Engineer: The site on this target, an ArsR family transcriptional regulator from the unclassified Parcubacteria group, mixes positively charged side chains with small polar groups, histidines and exposed hydrocarbon. A binder has to cover the greasy parts while compensating the polar groups for the water they lose. Ours is a helical minibinder of 85 residues.

The target sequence is: MNRTTIDVKKVRRYLSAIAQPVRLDILLMLKGGELCVCDIYSALNISQNLTSHHLSVLTELGLLTSRKVGVKMLYSRDEKVLRACQTALSTLMTKDNSAVHMTTKKKCSISC

The binder starts as: NKKKLLKDIREFRELAEYNFEIAKDFFKDAKEAEKEAKKTKDKKEKKKLKEEAEFYREIAVPNLKEAKHALKQIKKLLKELKKLN

In silico complex, binder last:
Amino acid sequence: MNRTTIDVKKVRRYLSAIAQPVRLDILLMLKGGELCVCDIYSALNISQNLTSHHLSVLTELGLLTSRKVGVKMLYSRDEKVLRACQTALSTLMTKDNSAVHMTTKKKCSISC
Amino acid sequence: NKKKLLKDIREFRELAEYNFEIAKDFFKDAKEAEKEAKKTKDKKEKKKLKEEAEFYREIAVPNLKEAKHALKQIKKLLKELKKLN
């Protein structure tokens, strides 16, 4: 039985979310630990509304978690979900051991 | 204040444009796959090309949704801006 099936839709969804420039910056900032919304929008010099939007997108996908400390809402990376994404991406980027040249979901056209 | 609203509007316009351009590129890829499928006589290859087109359309959906959300935010912000004028 073939056990190497990759959920391309799930990987694509995570990568698309992470690739957005503001969301990538947020994830990089959170490498250092938890931050509140004001830390993020002040450092990035963007509006609070846009920051809240991006945080909600990342949280809905499970890439961030939040917790309340006093009156502040602190956001952090969900390292379990990020590690699962890393594993899936690594599998996708690793050459197959088989000699079968099967179809890919998307082909970068060399003839273009 | 008015400057903050204008900044919000600009930022959400850029977000909408970003997402629409990505979706547009995927729909263009889907159209190219459909064109190639129409030219292809081999049933197996034709089926694969149609599946490829469906894949491109499907992966564009999240970008369309985010773009539409950004447009709704702009509409709300324009209403607030009108109140200041």

Analyst: The structures and binding effects we discuss are all predicted by computation, not measured in a laboratory. Each candidate carries substitutions in the binder, made on the best design so far, which we call the parent sequence.

Engineer: What happens with asparagine 19 to aspartate, phenylalanine 55 to valine and glutamate 66 to serine?

Analyst: Predicted binding is much weaker, so the parent sequence stays. Ser66 keeps a hydrogen bond to target His53 but loses the glutamate's packing there and its salt bridge to target Arg23. Asp19 pairs with that arginine instead, while Val55 has no steady partner. The binder shifts and gives up hydrogen bonds around target Asn45, Ser47 and Asn49.

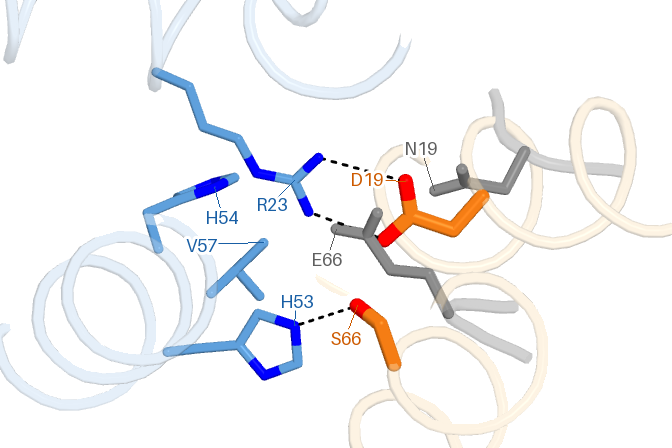
Glutamate 66 to serine and asparagine 19 to aspartate, with old side chains gray, new ones orange, and target residues including Arg23 and His53 blue. Only one of the repeated predictions is pictured each time, with dashes for its possible hydrogen bonds; only those that persist from model to model count as bonds in the text.

Engineer: How about aspartate 8 to glutamate, glutamate 45 to arginine and histidine 69 to phenylalanine?

Analyst: These are expected to help, and the candidate becomes the parent sequence. Asp8 hydrogen bonds to target Ser47 and Asn49; the longer Glu8 keeps the Asn49 bond and rests against both. Phe69 lies against target His53 as the histidine does, offering a less polar ring, and binder Arg45 makes no steady contact. Better packing may explain the gain, but no substitution can be credited alone.

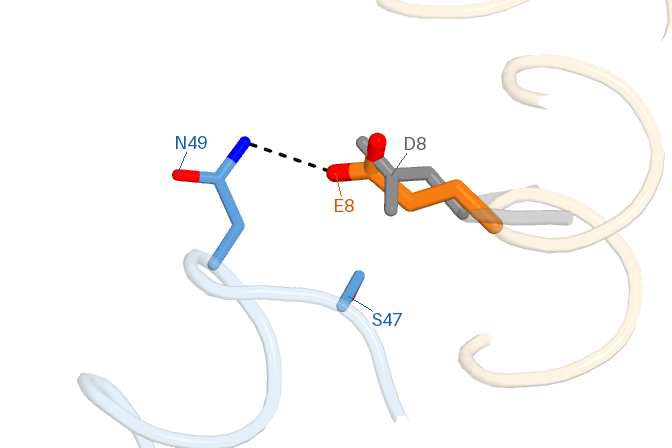
Aspartate 8 to glutamate beside target Ser47 and Asn49.

Engineer: And aspartate 29 to glutamate, alanine 33 to aspartate and asparagine 63 to tryptophan?

Analyst: Predicted affinity is lower, and none is kept. Trp63 leans on target Ser16, which the asparagine only brushes, and positions 29 and 33 have no steady partner before or after. The contacts do not explain the loss.

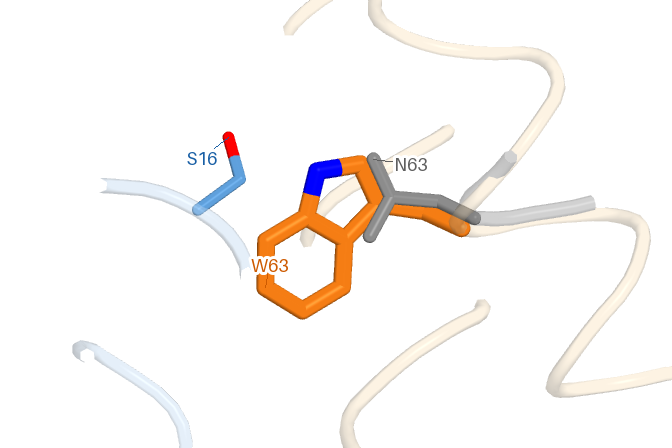
Asparagine 63 to tryptophan beside target Ser16.

Engineer: What about aspartate 29 to glutamate, proline 62 to phenylalanine and glutamate 66 to serine?

Analyst: That combination is expected to hurt and is set aside. Glu29 gains a salt bridge to target Arg12, and Phe62 trades the proline's contact with target Arg13 for Val57, Glu60 and Leu61. Ser66 again lacks the bridge to target Arg23, a loss the new contacts may not repay.

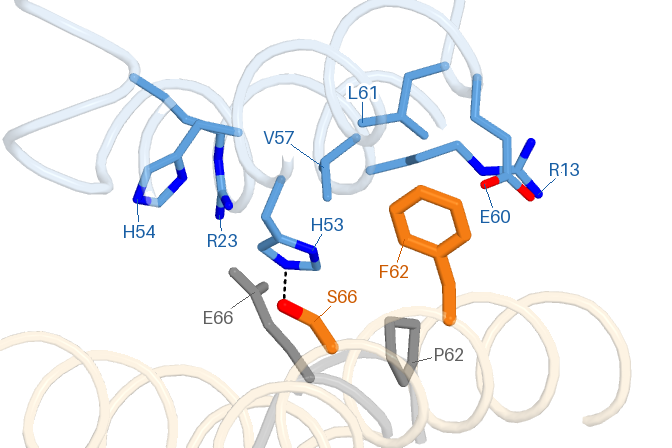
Glutamate 66 to serine and proline 62 to phenylalanine near target Arg13, Arg23, His53 and Val57.

Engineer: Suppose we take lysine 7 to arginine, phenylalanine 12 to tyrosine and glutamate 58 to aspartate?

Analyst: Predicted affinity is far lower, so the parent sequence stands. Arg7 preserves the hydrogen bonds to target Asn45, and Asp58 moves a salt bridge from target Lys9 to Arg12. Binder Phe12 sits against target Asn49 and Leu50, whereas tyrosine keeps only Leu50. Its hydroxyl may fit poorly, though these small changes hardly account for so large a drop.

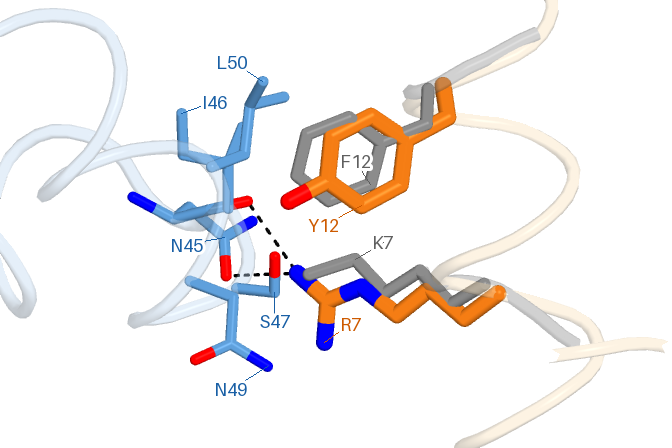
Phenylalanine 12 to tyrosine and lysine 7 to arginine near target Asn45, Asn49 and Leu50.

Engineer: What comes of phenylalanine 12 to leucine, phenylalanine 26 to leucine and glutamate 58 to leucine?

Analyst: Much weaker predicted binding, and the candidate is dropped. The binder cannot be placed reliably, so its new contacts are unknown. It lacks the ring that meets target Asn49 and Leu50 and the charge that pairs with target Lys9; either could matter.

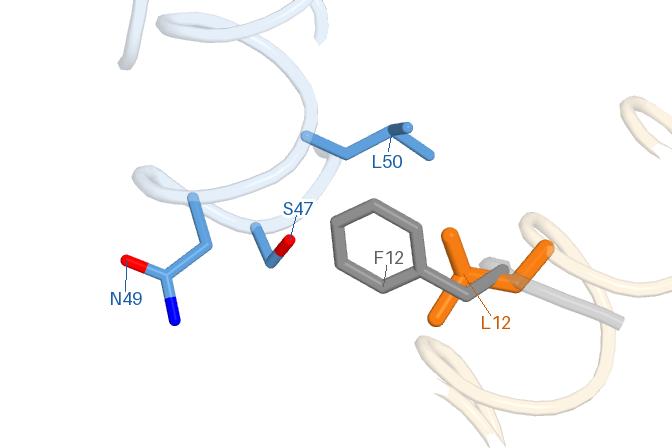
Phenylalanine 12 to leucine with target Ser47, Asn49 and Leu50.

Engineer: And phenylalanine 26 to aspartate, phenylalanine 55 to isoleucine and glutamate 66 to aspartate?

Analyst: They are expected to hurt badly and are not kept. Asp66 retains the bridge to target Arg23 and the hydrogen bond to His53, but the shorter chain no longer nestles against that histidine. Ile55 keeps target Arg12 and loses Lys9. Position 26 has no steady target contact, though a charge replacing its ring might unsettle the binder's fold.

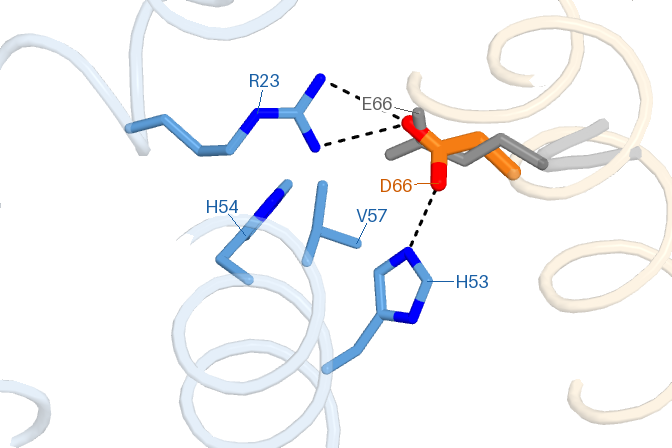
Glutamate 66 to aspartate near target Arg23 and His53.

Engineer: What about alanine 33 to aspartate, phenylalanine 55 to valine and tyrosine 56 to aspartate?

Analyst: Predicted binding is stronger, and all three enter the parent sequence. Where Tyr56 has no steady partner, Asp56 forms a salt bridge with target Arg12. The smaller Val55 still touches that arginine but leaves target Lys9, and Asp33 stays out of contact. An acid facing this basic stretch is a plausible reason for the gain.

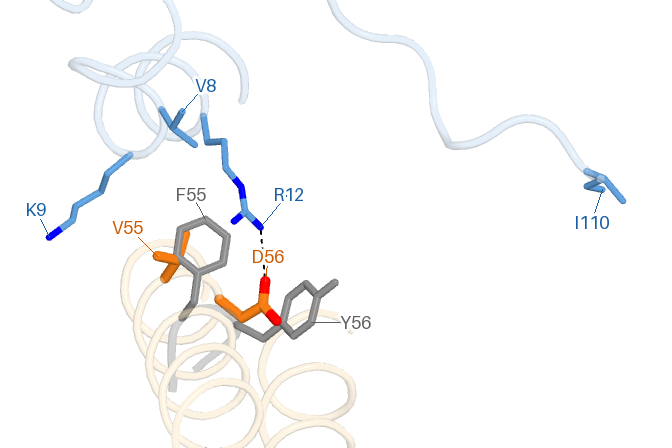
Phenylalanine 55 to valine and tyrosine 56 to aspartate near target Lys9 and Arg12.

Engineer: How do glutamate 11 to glutamine, glutamate 54 to glutamine and glutamate 66 to serine fare?

Analyst: Predicted affinity is much lower, so nothing carries forward. Binder Glu11 lies along target Ile46, Ser47 and Leu50, hydrogen bonding to the serine's backbone and side chain. Gln11 keeps only Ile46 and bonds to the backbone of target Asn45 instead, perhaps because an amide swaps an acceptor for a donor. Ser66 also forfeits target Arg23, while binder position 54 stays unengaged.

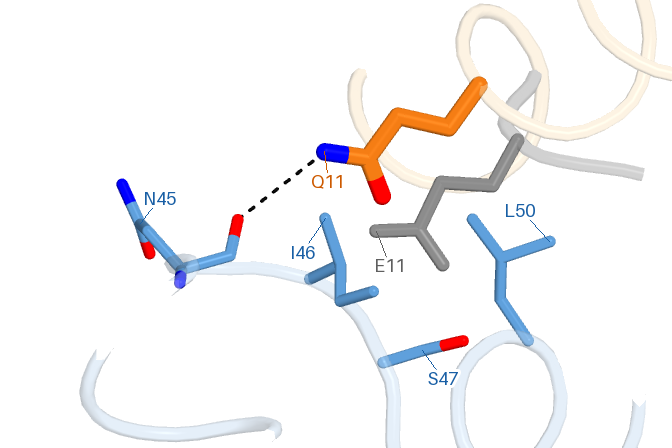
Glutamate 11 to glutamine beside target Asn45, Ile46, Ser47 and Leu50.

Engineer: And asparagine 19 to aspartate, aspartate 29 to glutamate and glutamine 73 to methionine?

Analyst: Predicted binding is about the same, and the parent sequence remains. Met73 adds a contact with target Asn49 without evident benefit, and neither new acid finds a steady partner.

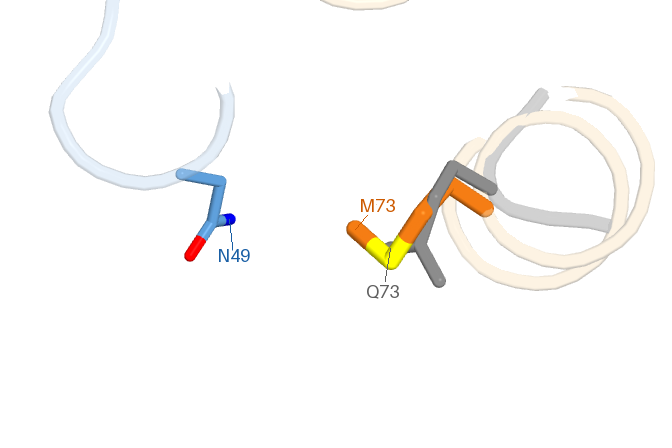
Glutamine 73 to methionine beside target Asn49.

Engineer: What of aspartate 29 to glutamate, proline 62 to phenylalanine and asparagine 63 to tryptophan?

Analyst: This candidate is expected to hurt greatly and is discarded. The old residues at 62 and 63 only graze the target, whereas Phe62 reaches target Val57 and Leu61, and Trp63 covers target Ser16 and Ala17, hydrogen bonding to the serine. Glu29 just skims target Arg12. Added contact does not explain the loss, though the bulk may be hard to accommodate.

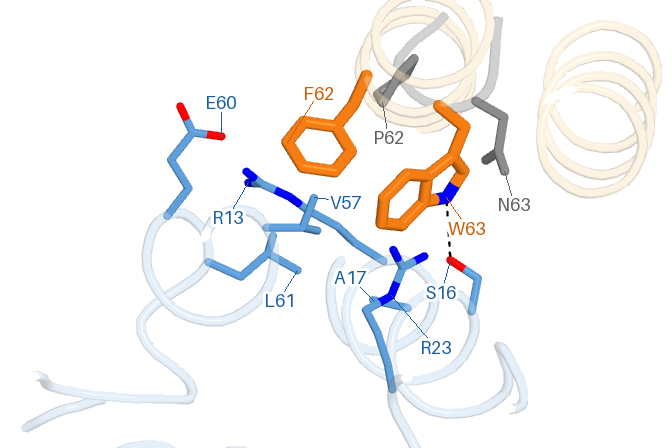
Asparagine 63 to tryptophan and proline 62 to phenylalanine near target Ser16, Ala17, Val57 and Leu61.

Engineer: What if we take glutamate 8 to aspartate, valine 55 to phenylalanine and phenylalanine 69 to histidine?

Analyst: Predicted binding is weaker, so these starting residues are not restored. Asp8 hydrogen bonds to target Ser47 and Asn49 without the glutamate's packing, and His69 scarcely reaches target His53. Phe55 still meets target Arg12, but binder Asp56 loses its bridge to that arginine, possibly because the ring gets in the way.

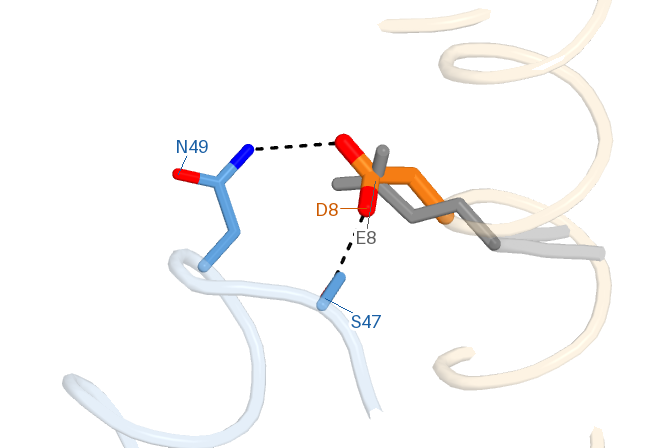
Glutamate 8 to aspartate beside target Ser47 and Asn49.

Engineer: How about glutamate 58 to aspartate, isoleucine 59 to leucine and asparagine 63 to histidine?

Analyst: Predicted affinity is higher, making this the parent sequence. Glu58 has no steady partner by now, while Asp58 lies against target Lys9 and forms a salt bridge. Leu59 keeps the isoleucine's contacts with target Arg12 and Arg13. His63 turns a glancing touch on target Ser16 into packing and a hydrogen bond. The new polar pairings may both contribute.

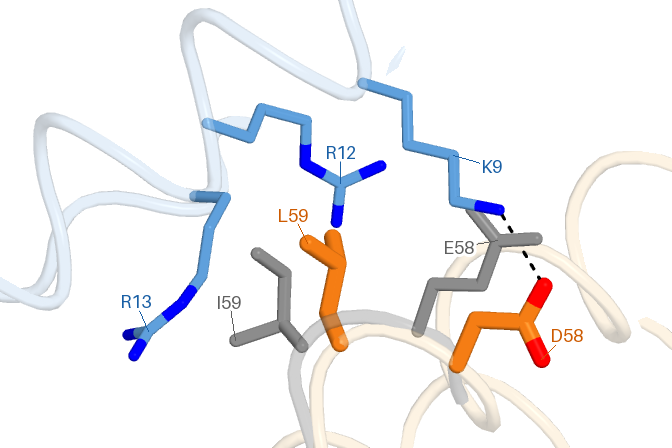
Isoleucine 59 to leucine and glutamate 58 to aspartate near target Lys9, Arg12 and Arg13, with the old binder laid onto the new pose.

Engineer: And asparagine 19 to aspartate, proline 62 to phenylalanine and histidine 63 to tryptophan?

Analyst: Predicted binding is far weaker, and the parent sequence holds. Phe62 leaves target Arg13 for Val57, Glu60 and Leu61. Trp63 keeps target Ser16 and spreads as far as Arg23, which now pairs with binder Asp19. Binder Glu66 loses its own bridge to that arginine and its packing against target His53, suggesting that the newcomers displace a more valuable interaction.

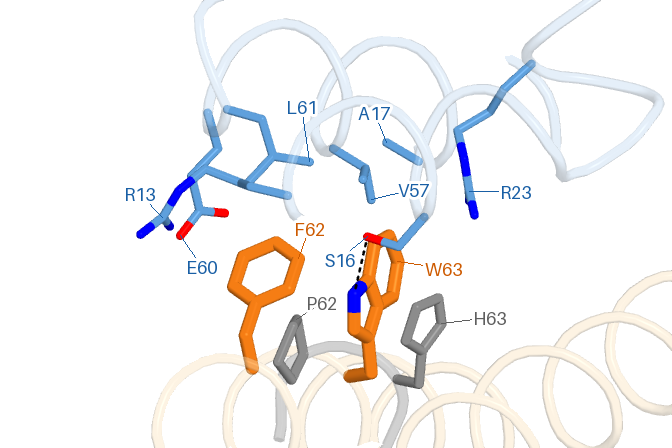
Histidine 63 to tryptophan and proline 62 to phenylalanine near target Ser16, Arg23, Val57 and Leu61.

Engineer: What happens with glutamate 11 to glutamine, glutamate 66 to serine and leucine 77 to aspartate?

Analyst: They are expected to hurt severely and are left behind. Gln11 bonds to the backbone of target Asn45 and Ser47 but loses the serine's side chain and Leu50. Ser66 retains only the hydrogen bond to target His53. Position 77 makes no steady target contact either way.

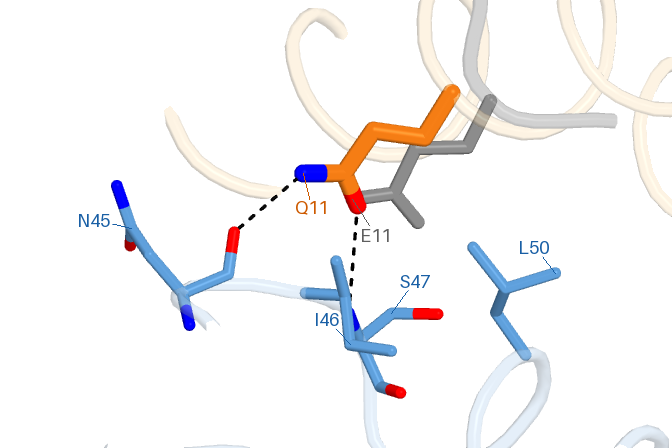
Glutamate 11 to glutamine near target Asn45, Ile46, Ser47 and Leu50.

Engineer: And lysine 7 to methionine, leucine 15 to valine and glutamate 52 to aspartate?

Analyst: Predicted affinity hardly changes, so the parent sequence stays. Met7 exchanges hydrogen bonds to target Asn45 for contact with Ser47, suggesting those bonds are dispensable. Val15, like the leucine, only brushes target Leu50, His53 and His54, and position 52 has no steady partner.

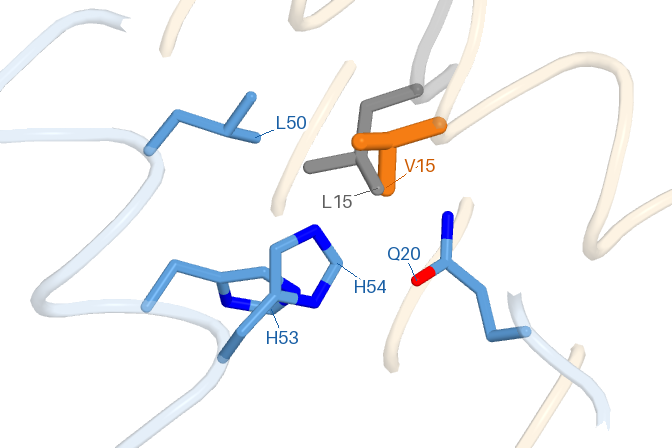
Leucine 15 to valine near target Gln20, Leu50, His53 and His54.

Engineer: What about phenylalanine 12 to tyrosine, glutamate 52 to proline and glutamate 66 to aspartate?

Analyst: Much lower predicted affinity rules this candidate out. No dependable arrangement emerges from which to read contacts. Tyr12 and Asp66 each lose some packing in earlier candidates, and proline could disrupt the binder's second helix, but the cause is unresolved.

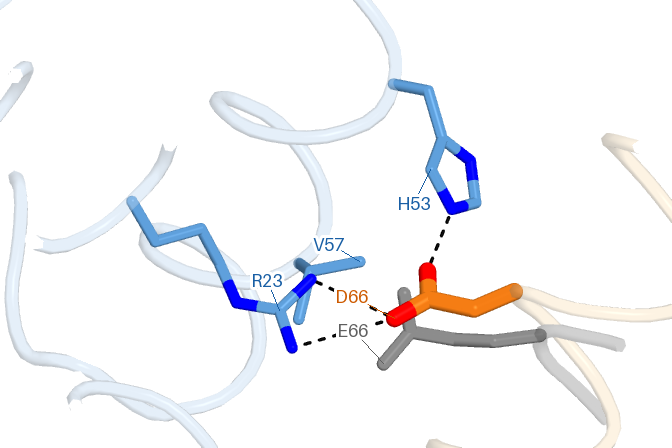
Glutamate 66 to aspartate with target Arg23, His53 and Val57.

Engineer: How do glutamate 11 to glutamine, aspartate 29 to glutamate and proline 62 to phenylalanine fare?

Analyst: Predicted binding is much weaker, and none is adopted. Gln11 again lets go of target Ser47 in favor of the Asn45 backbone. Phe62 keeps target Arg13 and adds Val57, while Glu29 is unpaired. This loss comes with binder Glu66 intact, but the effects of Gln11 and Phe62 cannot be separated.

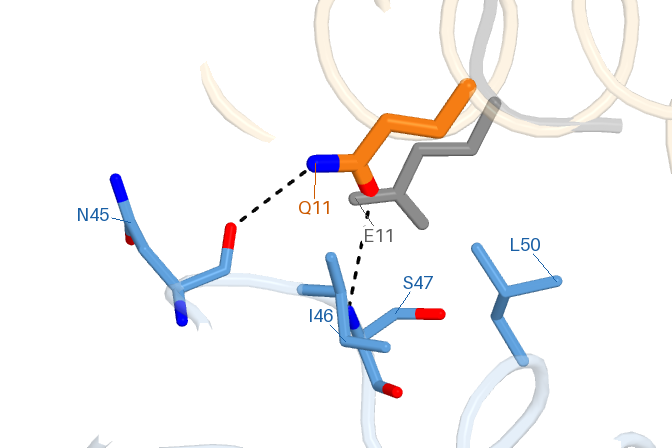
Glutamate 11 to glutamine with target Asn45, Ile46, Ser47 and Leu50.

Engineer: And lysine 7 to asparagine, glutamate 8 to tyrosine and phenylalanine 12 to leucine?

Analyst: These are expected to hurt a great deal and are not kept. Tyr8 spreads over target Ser47, Asn49 and Leu50 but lacks the glutamate's hydrogen bond to Asn49. Asn7 loses target Asn45, and Leu12 makes no steady contact, so it apparently cannot stand in for the ring here.

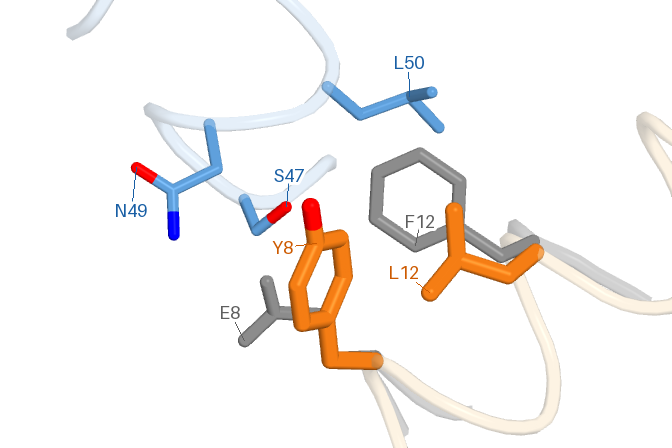
Glutamate 8 to tyrosine and phenylalanine 12 to leucine near target Ser47, Asn49 and Leu50.

Engineer: Which design is best overall?

Analyst: The current parent sequence, whose predicted binding is far stronger than the starting design's. It carries forward Glu8, Arg45 and Phe69, then Asp33, Val55 and Asp56, then Asp58, Leu59 and His63.

Its sequence is: NKKKLLKEIREFRELAEYNFEIAKDFFKDAKEDEKEAKKTKDKKRKKKLKEEAEVDRDLAVPHLKEAKFALKQIKKLLKELKKLN

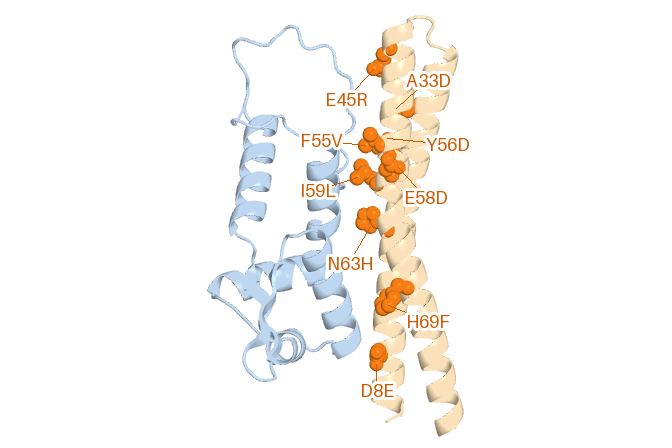
The whole final complex, with the target pale blue, the binder pale orange and side chains that differ from the start as orange spheres.

Engineer: So what does this target want from a binder?

Analyst: On the binder's first helix, the predictions favor glutamates at 8 and 11, which combine packing with hydrogen bonds around target Ser47 and Asn49. They also favor Phe12 against target Asn49 and Leu50. Binder Tyr18 covers target Gln20 and Pro21 but is never varied, while positions 7 and 15 appear to allow some change.

On the second helix, they favor Glu66, charged to pair with target Arg23 and long enough to lie against His53, which binder Phe69 also touches. Aspartates at 56 and 58 meet target Arg12 and Lys9, aliphatic side chains at 55 and 59 rest along the same basic stretch, and His63 hydrogen bonds to target Ser16.

The predictions disfavor shortening Glu66, neutralizing Glu11, replacing Phe12 with leucine or tyrosine, and putting phenylalanine at 62 or tryptophan at 63, even where those rings add contact. Since the substitutions come in groups, each preference is an inference, but together they favor well-placed acids and moderate packing over extra bulk.